# Mutations in a minibinder against Comatulida leucine-rich repeat-containing protein 20-like

Target, leucine-rich repeat-containing protein 20-like from Comatulida (possibly a single domain): MAAEVANVVNRCESGKESWSLDLSNCGLKSVPDAIFHLMRNTTVLTCDMSGNQLQKLPAKLAIQFCDMSEFNASGNRLNALPDEFGNLAMLTYLNLSKNRFVKVPEAVYNMVSVTHLDLCNNQLNELDAGKLREMKSLKVINLKNNPLTSENCHQLINFCGIEVKTSHHEVD

Starting binder: QEEEEDEDEEEEEEEEEEFNAELYRILKAIKKALEVGEGGLSKKDLKALLRLARAVRDDMDEEHYEEVDELMEFLEKLLQ

A model of the two together, with the target as the first chain:
């Protein structure tokens, strides 16, 4: 207990110096509010919360760390993303792999700067190909190991300008 | 700002109370663990716990101040 909490605090202190908050593999079941107190008035350019047990992310994460260019929440238990994440204007790399998403979160479609999006190893059974195509900065999306419909797989074959990775190579 | 005015006041208030109670329970558990002499904490770890207690102390309900103050005093003693 005490050592785990001390580890989180120490990682926050390191993040102040590096602008890179690494909370990966900390056994987190929720994002502690203490992080927001400890990181007040601190620029966070990259944030890694991978390998935890998070079931949800607080909107405050996107509001306070609004300058993030990279966010990794892979290997958690997420099935939704707060709408506020769509306002991360500087976010270019987003990793949501190995979670429990059934649908692509609506916030993702609003991310104006995302170039690399990893959604592999989720439970995605459909996506909005039209909205995905309208993500003007998107260059690579990883959708491997998801139960996408045949219709979605077909729609992704004709995806000019975006490299789409699926498990069945049904894209061009 | 309009979202602050349209919010479900009851739901937001409940979340703040639940969060503060969780944080207090964590600090209380840390104090108990330190009192029974559970080892493995470096001086750096003890300093980190002290920083946390100081950072959140004033955000606690007044009824919790004594417990958090006792934790801080205990940590300060261990660091001497």
């Amino acid at each position: 207990m005490a050592a785990e909490v001390a580890n989180v605090v120490n990682r926050c202190e390191s993040g102040k110096e590096s602008w890179s908050l690494d909370l990966s593999n900390c056994g987190l079941k929720s994002v502690p509010d203490a992080i927001f107190h400890l990181m007040r008035n601190t620029t966070v350019l990259t944030c890694d919360m991978s390998g935890n047990q998070l079931q949800k992310l607080p909107a405050k994460l996107a509001i306070q760390f609004c300058d993030m260019s990279e966010f990794n929440a892979s290997g958690n238990r997420l099935n939704a993303l707060p709408d506020e994440f769509g306002n991360l204007a500087m976010l270019t790399y987003l990793n949501l792999s190995k979670n429990r998403f059934v649908k692509v979160p609506e916030a993702v479609y609003n991310m104006v700067s995302v170039t690399h999006l990893d959604l592999c190893n989720n439970q995605l059974n459909e996506l909005d190909a039209g909205k995905l195509r309208e993500m003007k900065s998107l260059k690579v999306i990883n959708l491997k190991n998801n139960p996408l419909t045949s219709e979605n797989c077909h729609q992704l074959i004709n995806f000019c300008g975006i490299e789409v990775k699926t498990s069945h190579h049904e894209v061009d | 700002q309009e979202e602050e005015e349209d919010e479900d006041e009851e739901e937001e208030e409940e979340e703040e109370e639940e969060f503060n109670a969780e944080l207090y329970r964590i600090l209380k558990a840390i104090k108990k663990a330190l009192e029974v002499g559970e080892g493995g904490l470096s001086k750096k770890d003890l300093k980190a716990l002290l920083r946390l207690a100081r950072a959140v102390r004033d955000d606690m309900d007044e009824e919790h101040y004594e417990e958090v103050d006792e934790l801080m005093e205990f940590l300060e003693k261990l660091l001497q």

All structures and changes in binding described here are computed predictions, not measurements.

## Round 1: Phe19His+Leu52Ile+Ala55Leu

With Phe19His+Leu52Ile+Ala55Leu, predicted affinity falls far below that of the starting binder, which remains the incumbent, or best design so far. Originally, Phe19 in the binder's first helix rests against target Asp33. In its second helix, Leu52 meets target Val9 and Ala55 grazes target Leu38. The variant has no reliable placement on the target, and the three mutations cannot be judged separately.

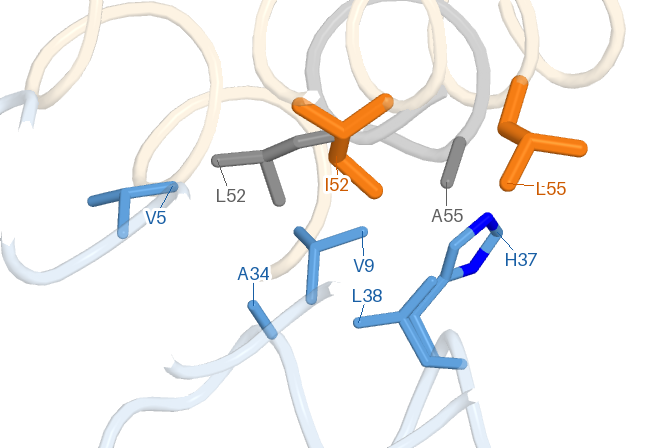
Leu52Ile and Ala55Leu near target Val5, Val9, Ala34, His37 and Leu38, with old side chains gray, new ones orange and target residues blue. These views use one predicted model apiece and draw its polar contacts as dashes; only those that persist from model to model count as bonds in the text.

## Round 2: Asp45Gly

Asp45Gly brings a large fall in predicted affinity. In the binder's second helix, Asp45 lies against target Ala6 and hydrogen-bonds to target Asn10. Glycine has no side chain for either contact and tends to loosen helices, which may explain why no dependable complex emerges.

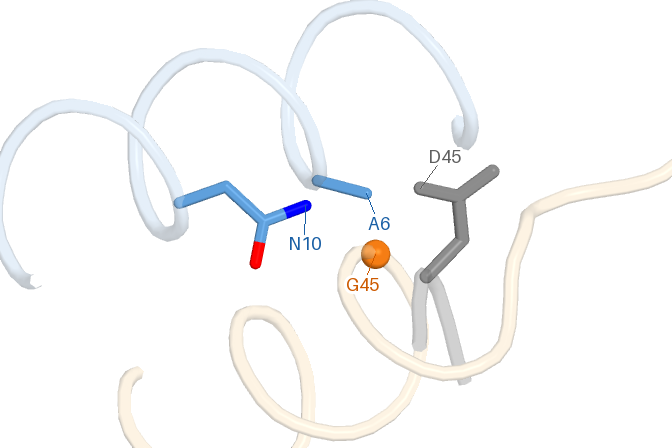
Asp45Gly, laid onto the incumbent's pose, with target Ala6 and Asn10.

## Round 3: Ala48Gln

Predicted affinity falls steeply with Ala48Gln. Binder Ala48, also in the second helix, sets its methyl group against target Ala6 and Val9. The longer, polar glutamine probably fits poorly in this close nonpolar contact, and the variant's binding mode is unresolved.

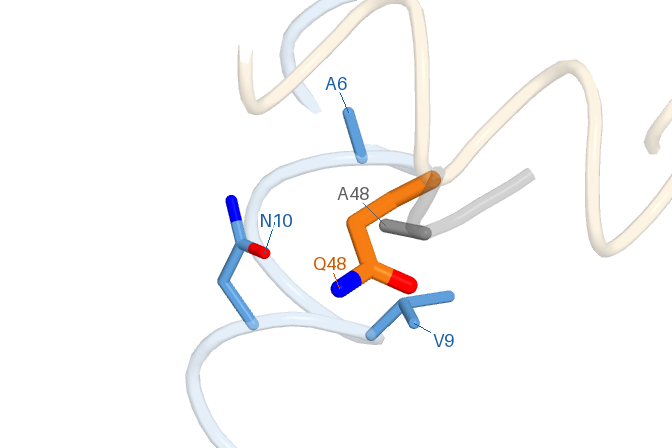
Ala48Gln beside target Ala6, Val9 and Asn10.

## Round 4: Glu15Ala+Phe19Arg+Glu22Met

Glu15Ala+Phe19Arg+Glu22Met produces a large rise in predicted affinity and becomes the incumbent. All three mutations lie in the binder's first helix. Position 15 has no persistent target contact before or after, and Arg19 gives up the contact Phe19 made with target Asp33. Met22, however, lies against target Asp33 and His37, where Glu22 had no lasting partner.

The binder also shifts. Its Arg25 gains a salt bridge to target Asp33, and its Ile26 reaches target Asp33 and Ala34. Meanwhile, binder Ile30 leaves target Ala2 and Val5, and binder Leu41 leaves target Ala3. Removing two negative charges and adding a positive one may ease the approach to the acidic target Asp33, with methionine supplying nonpolar packing, but no single mutation can be credited.

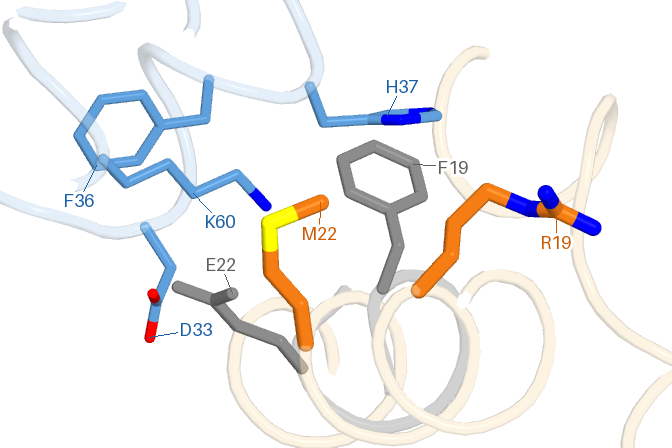
Glu22Met and Phe19Arg with target Asp33, Phe36, His37 and Lys60, the old binder laid onto the new pose.

## Round 5: Ala33Glu

On introducing Ala33Glu, predicted affinity falls. In the binder's first helix, Ala33 touches target Ala2. Glutamate keeps that contact and adds a hydrogen bond to the same residue's backbone, but the binder moves. Its Ala29 and Ile30 meet target Met1 and its Arg19 reaches target Asp33, while its Met22, Arg25 and Ile26 all lose that aspartate. In this pose, the gains apparently do not repay the lost packing and salt bridge.

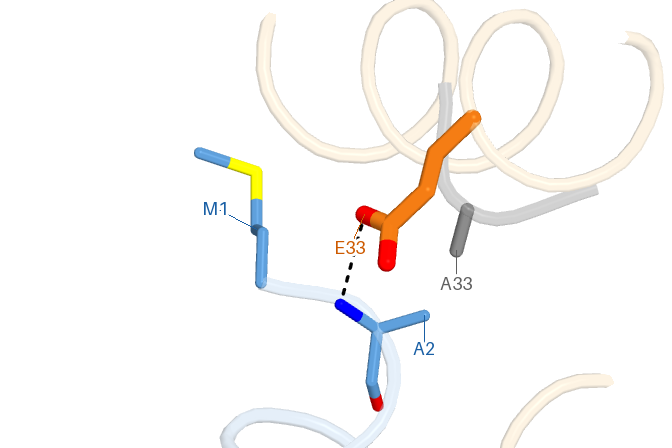
Ala33Glu with target Met1 and Ala2, the old binder laid onto the new pose.

## Round 6: Leu52Phe

Leu52Phe makes predicted affinity fall sharply. In the incumbent, binder Leu52 nestles among target Val9, Ala34 and Leu38, whereas phenylalanine loses Ala34. Binder Ile26 and Ile30 gain target Val5, and binder Ala29 gains target Met1. However, Ile26 leaves target Asp33 and His37, and the binder's Arg25 salt bridge breaks. The ring seems to be the wrong shape for this hydrophobic patch, disturbing the neighboring helix.

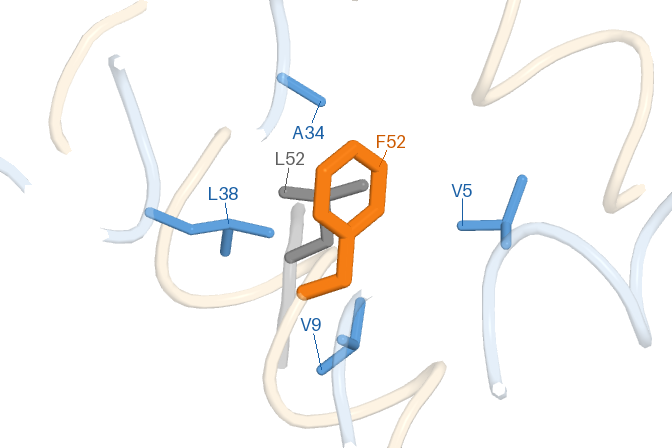
Leu52Phe among target Val5, Val9, Ala34 and Leu38.

## Round 7: Arg25Trp

A steep fall in predicted affinity follows Arg25Trp. Binder Arg25 forms a salt bridge with target Asp33, which a neutral indole ring cannot reproduce. The variant cannot be positioned with confidence, suggesting that this charge pair helps anchor the first helix.

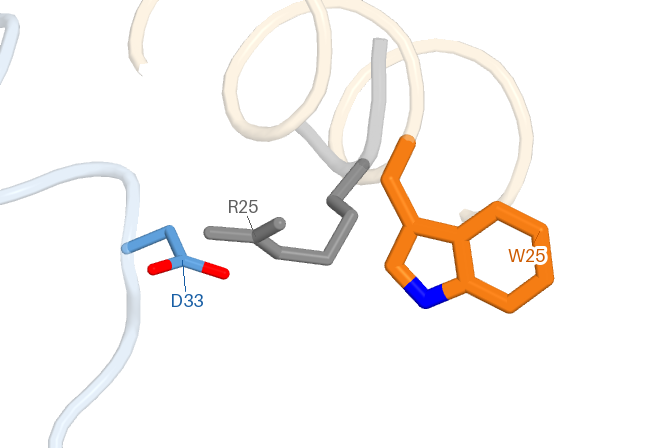
Arg25Trp, laid onto the incumbent's pose, with target Asp33.

## Round 8: Ala48Val

With Ala48Val, predicted affinity falls a long way. Valine keeps the nonpolar character of binder Ala48 against target Ala6 and Val9, yet no credible complex results. Taken with the glutamine variant, this points to size as the likely constraint, although valine's weaker preference for helices may contribute.

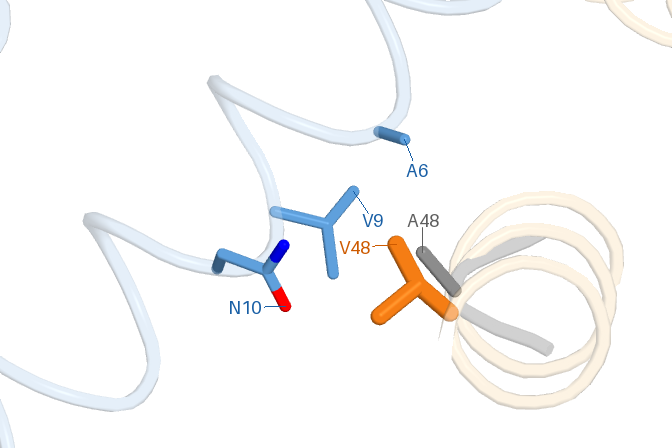
Ala48Val beside target Ala6, Val9 and Asn10.

## Round 9: Asp45Lys

Asp45Lys causes a large fall in predicted affinity. In this incumbent, binder Asp45 touches target Ala6 but no longer hydrogen-bonds to target Asn10, so that bond cannot explain the result. Lysine reverses the charge, adds length and leaves the binding mode uncertain. Alongside the glycine result, this suggests a preference for a short or acidic side chain, though the contacts do not show which property matters.

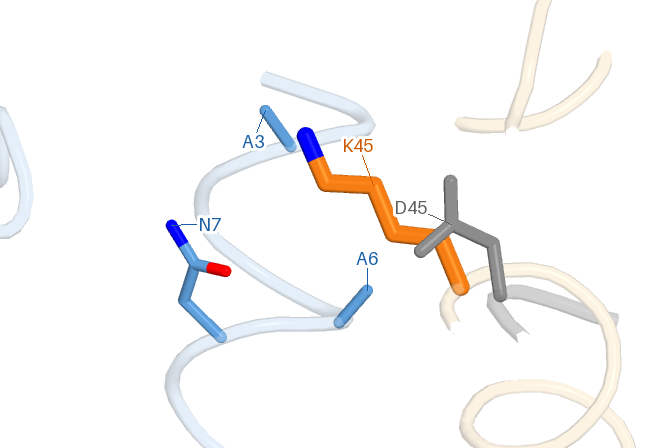
Asp45Lys near target Ala3, Ala6 and Asn7.

## Round 10: Ala48Leu

Predicted affinity falls heavily with Ala48Leu. Leucine is both hydrophobic and well suited to helices, but replacing the small contact that binder Ala48 makes with target Ala6 and Val9 again leaves no trustworthy pose. Lack of room is the simplest explanation covering glutamine, valine and leucine.

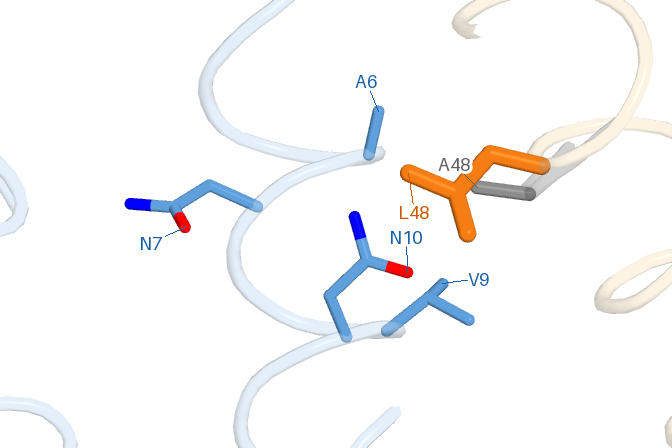
Ala48Leu, laid onto the incumbent's pose, with target Ala6, Asn7, Val9 and Asn10.

## Round 11: Ala55Ser

Predicted affinity rises with Ala55Ser, and the variant becomes the incumbent. Binder Ala55 already hydrogen-bonds to target His37 through its backbone. Serine preserves that bond and adds one from its side chain to the same histidine. The hydroxyl probably helps because it reaches a polar partner while adding little bulk.

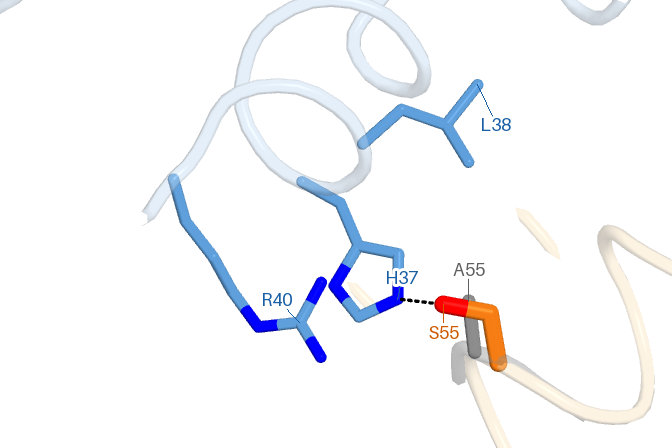
Ala55Ser with target His37, Leu38 and Arg40.

## Round 12: Met22Lys+Leu52Met+Asp59Gln

For Met22Lys+Leu52Met+Asp59Gln, predicted affinity falls far below the incumbent's. Beforehand, binder Met22 lies against target Asp33 and His37, and binder Leu52 against target Val9, Ala34 and Leu38. Binder Asp59, in the second helix, touches target His37 and forms a salt bridge with target Arg40.

The mutations put a charge at one packing position, reshape another and remove the charge needed for the salt bridge. No reliable pose remains, and any of the three could be responsible.

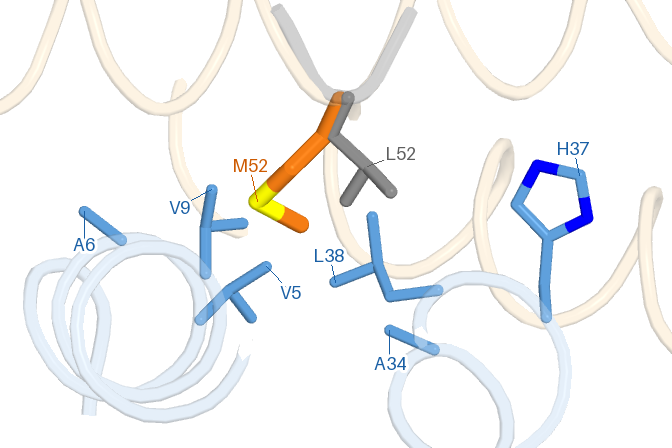
Leu52Met, laid onto the incumbent's pose, with target Val5, Ala6, Val9, Ala34, His37 and Leu38.

## Round 13: Leu41Phe+Leu49Gln+Leu52Phe

Leu41Phe+Leu49Gln+Leu52Phe sends predicted affinity into a steep fall. In the incumbent, Leu41 in the binder's loop contacts target Ala2 and Ala3, Leu49 in its second helix covers target Val5 and Ala6, and Leu52 occupies its hydrophobic patch. Two rings and a polar amide replace these leucines, and no convincing complex forms. Leu52Phe was already unfavorable alone, so the effects of the other two remain unknown.

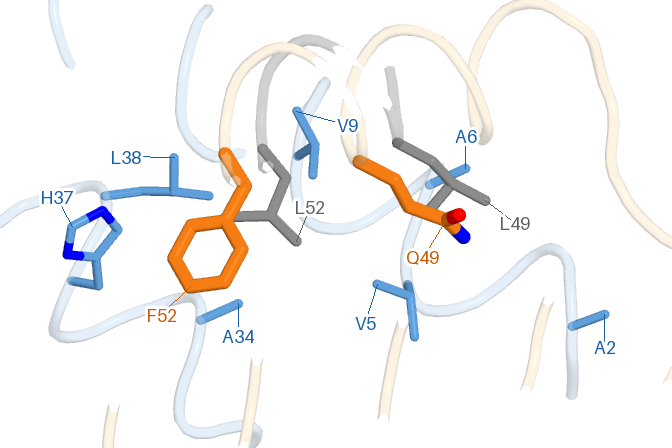
Leu52Phe and Leu49Gln, laid onto the incumbent's pose, with target Ala2, Val5, Ala6, Val9, Ala34, His37 and Leu38.

## Round 14: Arg25Tyr

Under Arg25Tyr, predicted affinity falls greatly. Tyrosine can donate a hydrogen bond, but it lacks the charge with which binder Arg25 pairs with target Asp33. As with tryptophan, the binder's placement becomes uncertain, consistent with a need for a long, positively charged side chain.

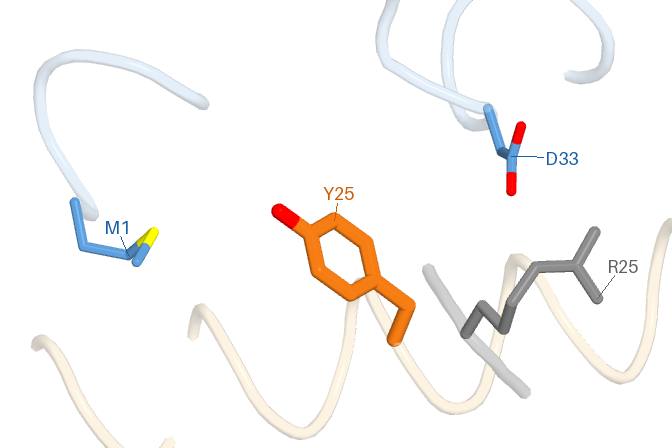
Arg25Tyr near target Met1 and Asp33.

## Round 15: Leu52Ile

Leu52Ile, now on its own, gives a large fall in predicted affinity. Binder Ile52 keeps leucine's contacts with target Val9 and Leu38 but, like phenylalanine, misses target Ala34. Isoleucine matches leucine in size and branches closer to the backbone, so the patch appears to select for shape as well as hydrophobicity.

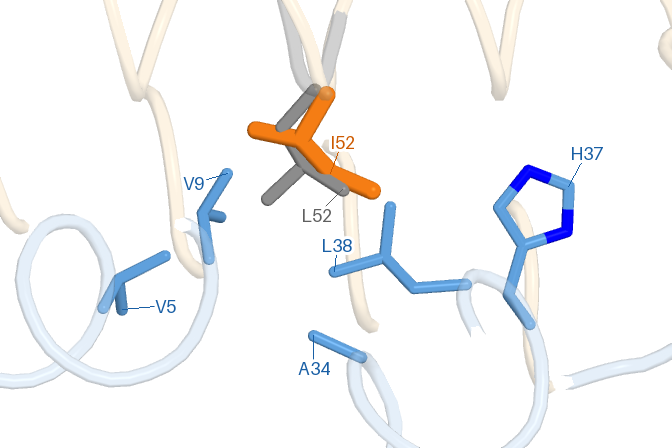
Leu52Ile among target Val5, Val9, Ala34, His37 and Leu38.

## Round 16: Arg51Asn

Predicted affinity falls with Arg51Asn. From the binder's second helix, Arg51 hydrogen-bonds to target Asn10 and forms a salt bridge with target Glu13. Asparagine holds no lasting target contact, presumably because it is too short and carries no charge.

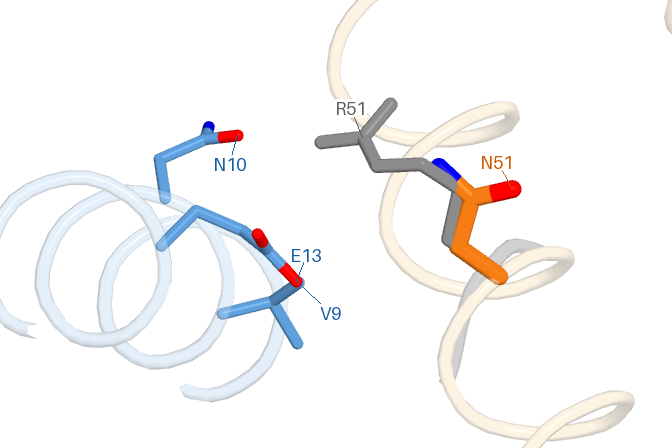
Arg51Asn near target Val9, Asn10 and Glu13.

## Round 17: Ala33Glu

When Ala33Glu is made in the current incumbent, predicted affinity rises, and the mutation is kept. Binder Ala33 touched target Ala2. Glu33 instead lies against target Ala3, Glu4 and Val5 and hydrogen-bonds to the backbone of target Glu4, Val5 and Ala6, while binder Leu41 loses target Ala2. These bonds suggest that the carboxylate caps the start of a target helix, where backbone NH groups lack partners.

The contacts around target Asp33 survive this time. The only sequence difference from round 5 is binder Ser55, which may steady the pose, although the contacts do not establish how.

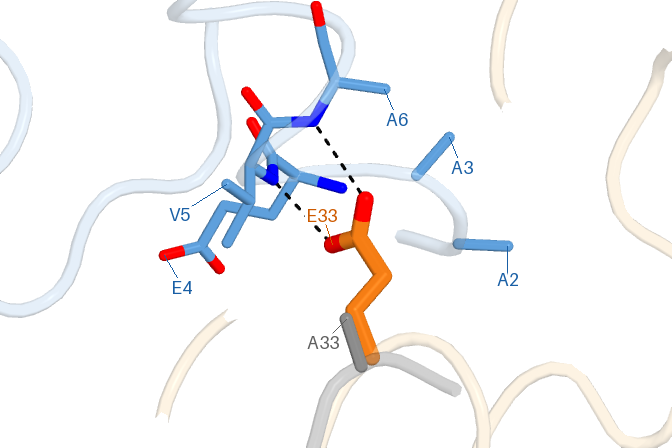
Ala33Glu with target Ala2, Ala3, Glu4, Val5 and Ala6.

## The resulting design

The best design overall carries Glu15Ala+Phe19Arg+Glu22Met+Ala33Glu+Ala55Ser. Its predicted affinity is far above the starting binder's, and its interface is modelled with confidence.

Final binder: QEEEEDEDEEEEEEAEEERNAMLYRILKAIKKELEVGEGGLSKKDLKALLRLARSVRDDMDEEHYEEVDELMEFLEKLLQ

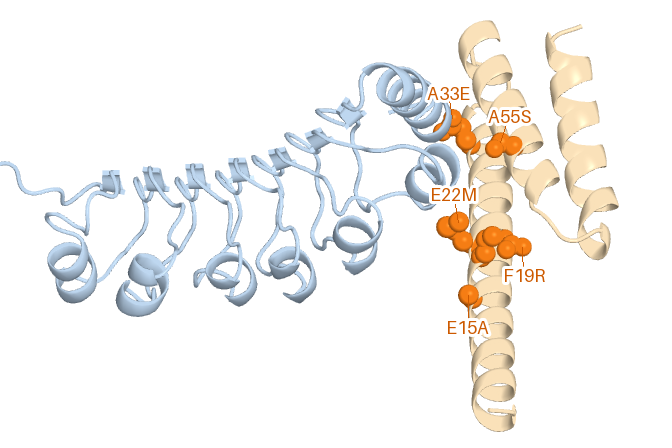
The whole final complex, with the target pale blue, the binder pale orange and side chains that differ from the start as orange spheres.

## What this target wants from a binder

The predictions favor a closely fitted nonpolar center on the binder's second helix: alanine at 48 against target Ala6 and Val9, and leucine at 52 against target Val9 and Leu38. Binder Leu41, Leu49, Met22, Leu23 and Ile26 extend the packing, though none was tested alone.

Around this center, they favor binder arginines at 25 and 51 for target Asp33 and Glu13, aspartate at 45 beside target Ala3 and Ala6, and serine at 55 for target His37. Binder Asp59 pairs with target Arg40, but its contribution was not isolated. Glutamate at binder position 33 is favored where it can cap the target helix without disrupting other contacts, as seen only with Ser55 present.

In the binder, the predictions argue against enlarging Ala48, replacing Leu52 with isoleucine or phenylalanine, placing aromatic rings at 25, shortening Arg51 to asparagine, and putting glycine or lysine at 45.